The starting design was a nanobody set against a DUF7344 domain-containing protein from Haladaptatus, with CDR3 on a largely hydrophobic helical surface and an arginine-rich CDR2 on an acidic patch beside it.

Target: MAQHQRPSLPLSEACQILSSHYRRQLLCYLQTKDADVANLDELVTHIHKKSKRETTPEQVRILLIHTHIPKLADYGVIEFDRRNKDIRYRDGTKLEDFLELLPAHTHST

Starting nanobody: QLQLVESGGGLVQAGGSMRLSCAASRNAGGYAYGWHRQAPGKQRELVAKIYRRRTHYADSVKGRFTISRDNTKNTVYLQMNSLKVEDTAVYYCAAFEIFEIQTYWGQGTQVTVSS

Numbering is sequential along each chain rather than by an antibody scheme. The binder's Phe99 sat among target Leu18, Leu27, Cys28, Gln31 and Leu99, while its Arg52, Arg53 and Arg54 between them formed salt bridges with target Asp36, Asp91, Glu96, Asp97 and Glu100. However plausible they look, all structures and binding effects here were computed, not measured.

The first candidate was E100F/T103A, in CDR3. Binder Glu100 had formed a salt bridge with target Arg24, and Thr103 had grazed target Thr106. The modelled interaction got stronger, making this the running best. Phe100 lay against target Arg24 and Cys28, while Ala103 only brushed the target's tail. An aromatic ring may suit this helix better than a charge, although the two changes were not tested separately.

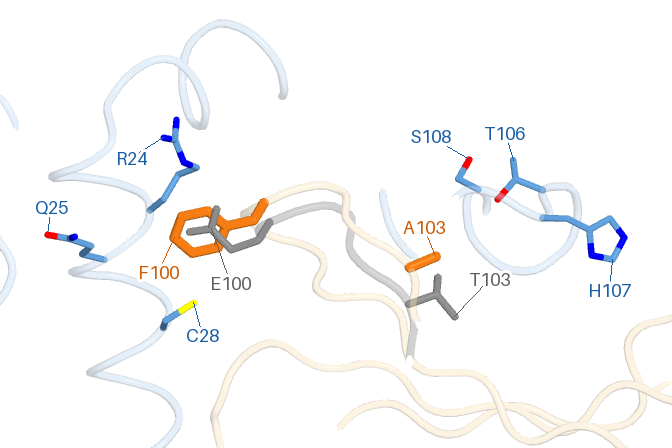
E100F/T103A near target Arg24, Cys28 and Thr106, with old side chains gray, new ones orange and target residues blue. The close-ups each come from a single predicted structure, whose polar contacts are dashed; the text goes by what most predictions agree on, which may be fewer bonds.

Next came F99S/F100W. Binder Phe99 had filled the pocket around target Leu18, Leu27 and Leu99, with Phe100 alongside on target Arg24 and Cys28. The pair was predicted to be severely damaging, and the nanobody could no longer be placed with confidence. A small, polar serine would probably leave that pocket unfilled, though the bulkier tryptophan may also have fitted poorly.

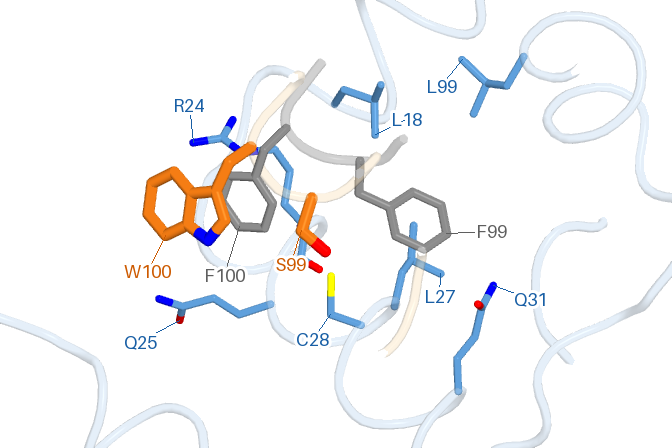
F99S/F100W laid onto the earlier design's pose, with target Leu18, Arg24, Leu27, Cys28 and Leu99.

R53Y/R54I altered CDR2, where Arg53 had paired with target Asp91, and Arg54 with target Glu96 and Asp97. By the model, this candidate was far less likely to bind. No reliable arrangement emerged, plausibly because neither tyrosine nor isoleucine can offset clustered negative charges.

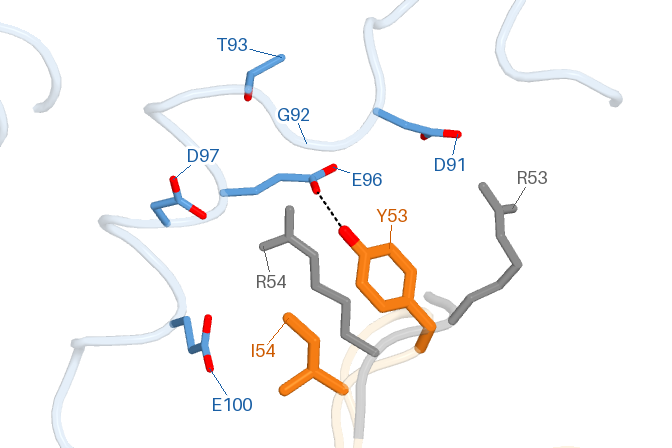
R53Y/R54I beside target Asp91, Glu96, Asp97 and Glu100.

G29K/E97N changed two lightly engaged binder residues: Gly29 in CDR1 had skimmed target Cys28, Gln31 and Thr32, and Glu97 in CDR3 had no lasting partner. The combination was predicted to be advantageous and was carried forward. Lys29 formed a salt bridge with target Asp36, hydrogen-bonded to the backbone of target Lys33 and rested on target Thr32, whereas Asn97 hardly met the target. The lysine's reach into this loop seems the likelier explanation, but removing a negative charge near an acidic target could also have helped.

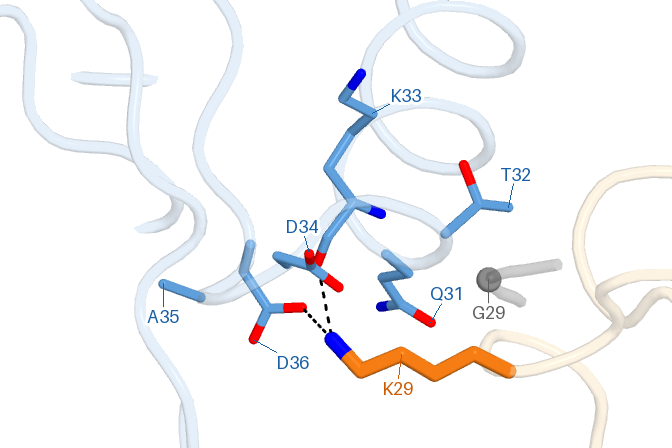
G29K, with the old binder laid onto the new pose, near target Thr32, Lys33 and Asp36.

In Y51A/R53K, the binder residues replaced were Tyr51, which had hydrogen-bonded to target Gln31 and leaned on Glu96, and Arg53, the partner of target Asp91. The modelled interaction became much weaker, with no trustworthy placement. Alanine removes the ring and lysine keeps the charge without arginine's flat, forked end, so either loss could have mattered.

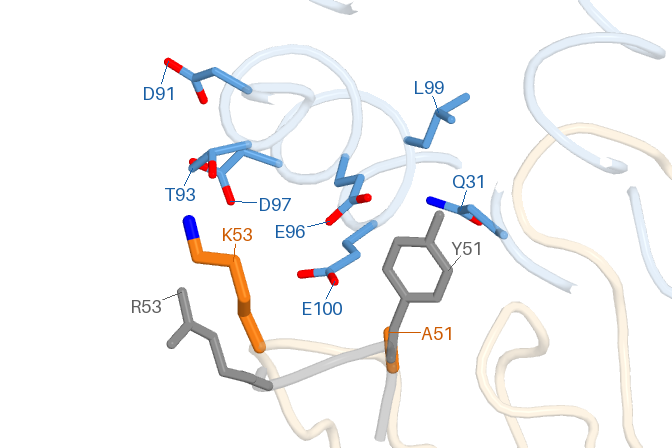
Y51A/R53K with target Gln31, Asp91 and Glu96.

Y51Q/R54T exchanged the same tyrosine along with binder Arg54, which had bridged to target Glu96 and Asp97. The model rated binding far less likely and settled on no convincing pose. Glutamine can still hydrogen-bond, but that apparently could not make up for losing both a ring and a positive charge.

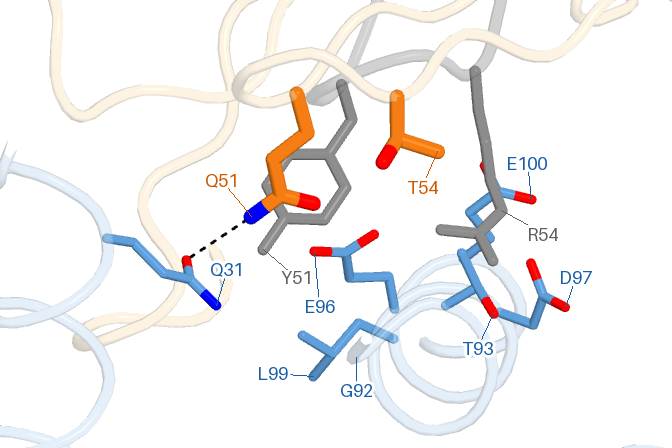
Y51Q/R54T with target Gln31, Glu96 and Asp97.

A32I/I98P followed. Binder Ala32 had only just reached target His105, and Ile98 had rested on target Leu99. Here the modelled interaction strengthened, and the candidate became the running best. Ile32 made a backbone hydrogen bond to target His105, and Pro98 kept the leucine contact. Binder Lys29 gained a backbone hydrogen bond with target Gln31, while Tyr51 lost its bond to that residue and picked up target Leu99. Proline may have steadied CDR3 in a useful shape, although its share cannot be separated from the isoleucine's.

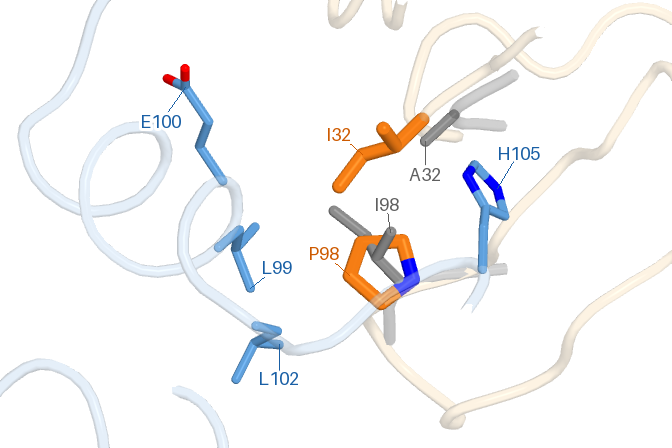
A32I/I98P near target Leu99 and His105.

H56V/F96L combined a change at binder His56, which had no persistent contact, with one at Phe96, which had lain against target Ala104 and His105. It was predicted to be damaging. Val56 scarcely reached target Glu100, Leu96 moved to target Pro103 and Thr106, and binder Lys29 lost its hold on target Gln31. Leucine may be a poor substitute for a flat ring beside the histidine.

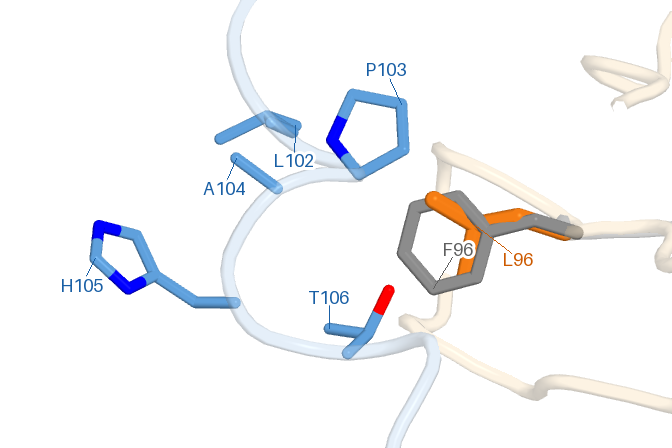
F96L beside target Pro103, Ala104, His105 and Thr106.

A28I/F96L replaced that phenylalanine together with binder Ala28, which had made no steady contact. Relative to the running best, the modelled interaction weakened. Ile28 found no partner either, and Leu96 settled on target Leu102. With position 28 uninvolved, suspicion fell mainly on the missing ring.

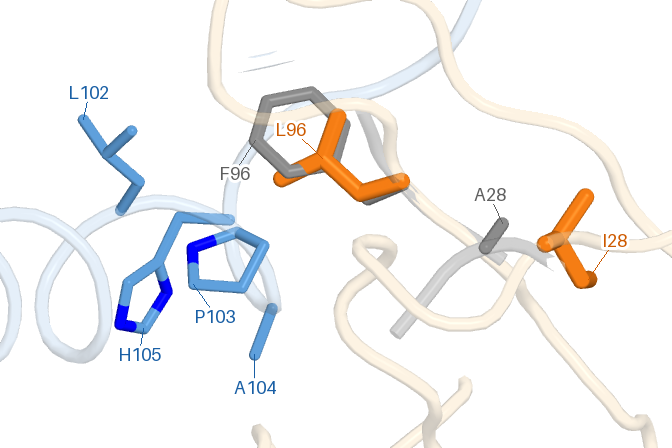
A28I/F96L with target Leu102, Ala104 and His105.

P98V/F100M changed the binder residues flanking Phe99: Pro98 had touched target Leu99, and Phe100 had spanned target Arg24, Gln25 and Cys28. Binding became much less likely, by the model. Val98 still touched the leucine, but Met100 retained only target Gln25, and CDR1 shifted toward target Asp34. Thinner coverage of the helix and a looser loop are both reasonable explanations.

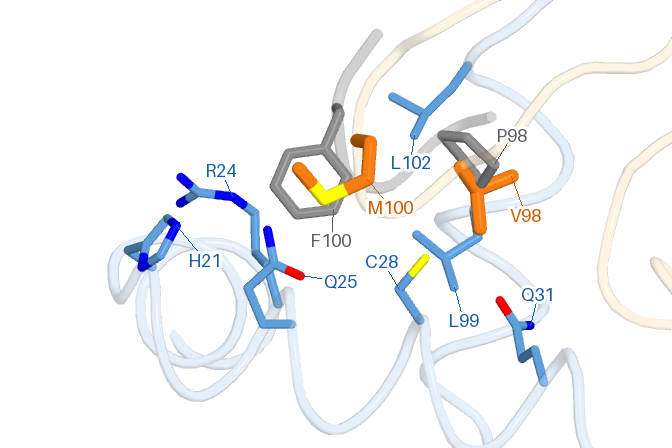
P98V/F100M near target Arg24, Gln25, Cys28 and Leu99.

F96L/F100M swapped the binder rings that had sat on target Ala104 and His105 and on the target helix around Gln25. The predicted damage was large. Leu96 merely grazed target Thr106, and Met100 kept only target Cys28. Both replacements are hydrophobic, which suggests that these surfaces reward breadth and shape as well as greasiness.

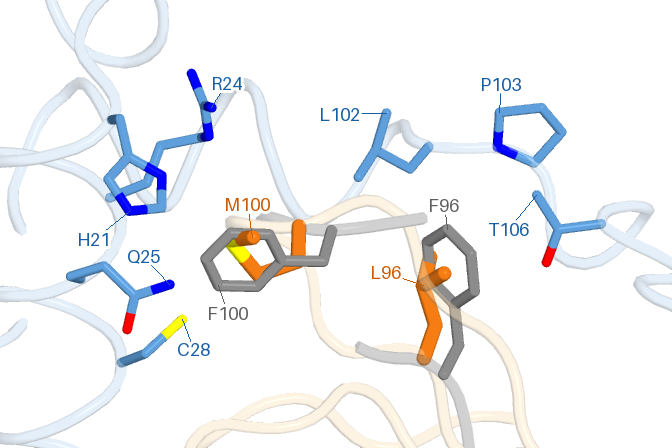
F96L/F100M with target Arg24, Cys28, Pro103 and Thr106.

In G30Y/F96L, a tyrosine replaced binder Gly30, previously in faint contact with target Gln31, and leucine again replaced the ring beside target His105. The modelled interaction got weaker. Tyr30 did settle against target Cys28 and Gln31, but Leu96 went to target Leu102, and binder Lys29 lost its backbone bond with target Gln31. The added packing apparently did not cover those losses.

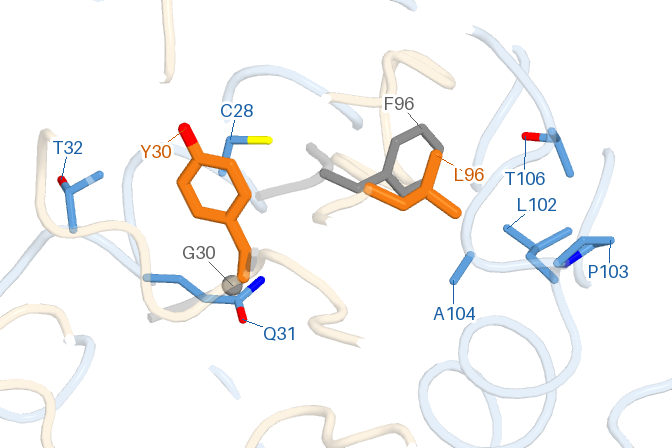
G30Y/F96L near target Cys28, Gln31, Leu102 and Ala104.

K29H/R54Q involved binder Lys29, salt-bridged to target Asp36, and Arg54, by then paired with target Glu96, Asp97 and Glu100. This was predicted to be highly damaging. His29 hydrogen-bonded to target Asp36 and Gln54 to target Asp97, but neither formed a salt bridge. Neutral hydrogen bonds seem an inadequate replacement for charge pairing on this surface.

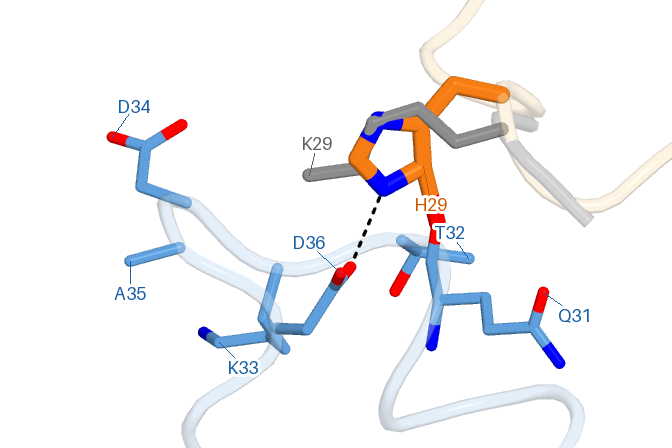
K29H beside target Gln31, Lys33 and Asp36.

R52N/R53K came next. Binder Arg52 had bridged to target Asp36, Asp91 and Glu96, lain on Tyr89 and hydrogen-bonded to Gln31, while binder Arg53 shared Asp91. The model made this candidate far less likely to bind. Asn52 managed only hydrogen bonds to target Gln31 and Glu96, and Lys53 hardly reached target Asp91. Arginine's length and geometry probably mattered along with its charge.

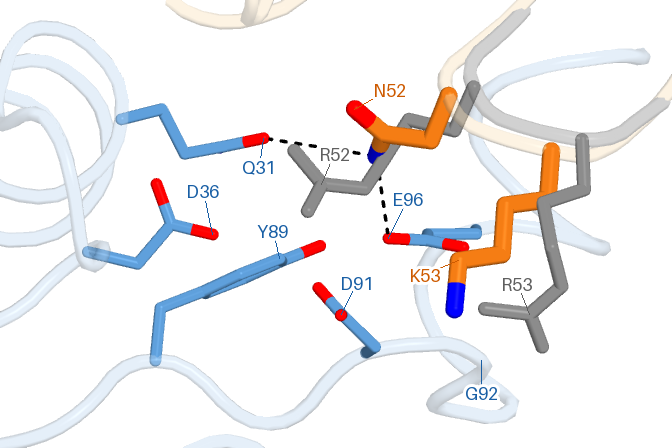
R52N/R53K with target Asp36, Tyr89, Asp91 and Glu96.

R54N/F96Y changed the binder arginine facing target Glu96, Asp97 and Glu100, and the phenylalanine on target Ala104 and His105. A weaker modelled interaction resulted. Asn54 held only target Glu100, and Tyr96 lightly brushed target Leu102 and Pro103. Lost salt bridges could explain this, though the added hydroxyl may also have displaced the ring.

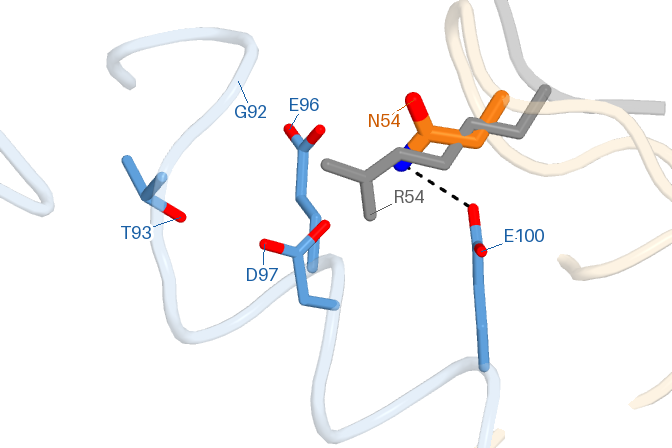
R54N beside target Glu96, Asp97 and Glu100.

Y51N/R53T replaced binder Tyr51, which had lain across target Glu96, Leu99 and Glu100, and Arg53, still paired with target Asp91. The changes were predicted to be damaging. Both shorter side chains made only glancing contact, and binder Arg54 lost its salt bridge to target Glu96, hinting that these CDR2 residues support one another. The contacts do not explain why this cost less than Y51A/R53K.

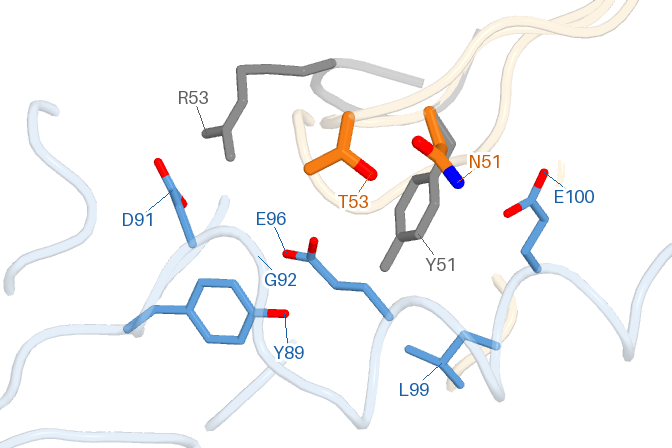
Y51N/R53T near target Asp91, Glu96, Leu99 and Glu100.

The best design overall was therefore the one carrying G29K/A32I/E97N/I98P/E100F/T103A. By the model it was far more likely to bind than the start, although confidence in its predicted interface was only moderate.

Final nanobody: QLQLVESGGGLVQAGGSMRLSCAASRNAKGYIYGWHRQAPGKQRELVAKIYRRRTHYADSVKGRFTISRDNTKNTVYLQMNSLKVEDTAVYYCAAFNPFFIQAYWGQGTQVTVSS

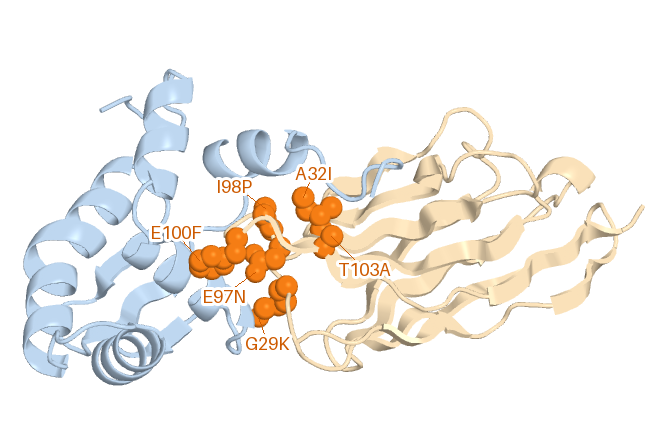
The whole final complex, with the target pale blue, the binder pale orange and side chains that differ from the start as orange spheres.

For this target, the predictions favor long, positively charged side chains over the acidic patch: binder Arg52, Arg53 and Arg54 facing target Asp36, Asp91, Glu96, Asp97 and Glu100, with binder Lys29 also reaching Asp36. They favor aromatic rings on the neighboring surfaces, with binder Phe99 in the leucine-lined pocket, Phe100 along the helix at target Arg24 to Cys28, Phe96 against target Ala104 and His105, and Tyr51 by target Leu99. Binder Ile32 and Pro98 were favored as a pair. Because every candidate carried two changes, each single-position preference remains an inference. With that caveat, the predictions argue against shortening or neutralizing the CDR2 arginines, assuming that lysine can stand in for Arg53, or trading the interface rings for smaller polar or aliphatic side chains.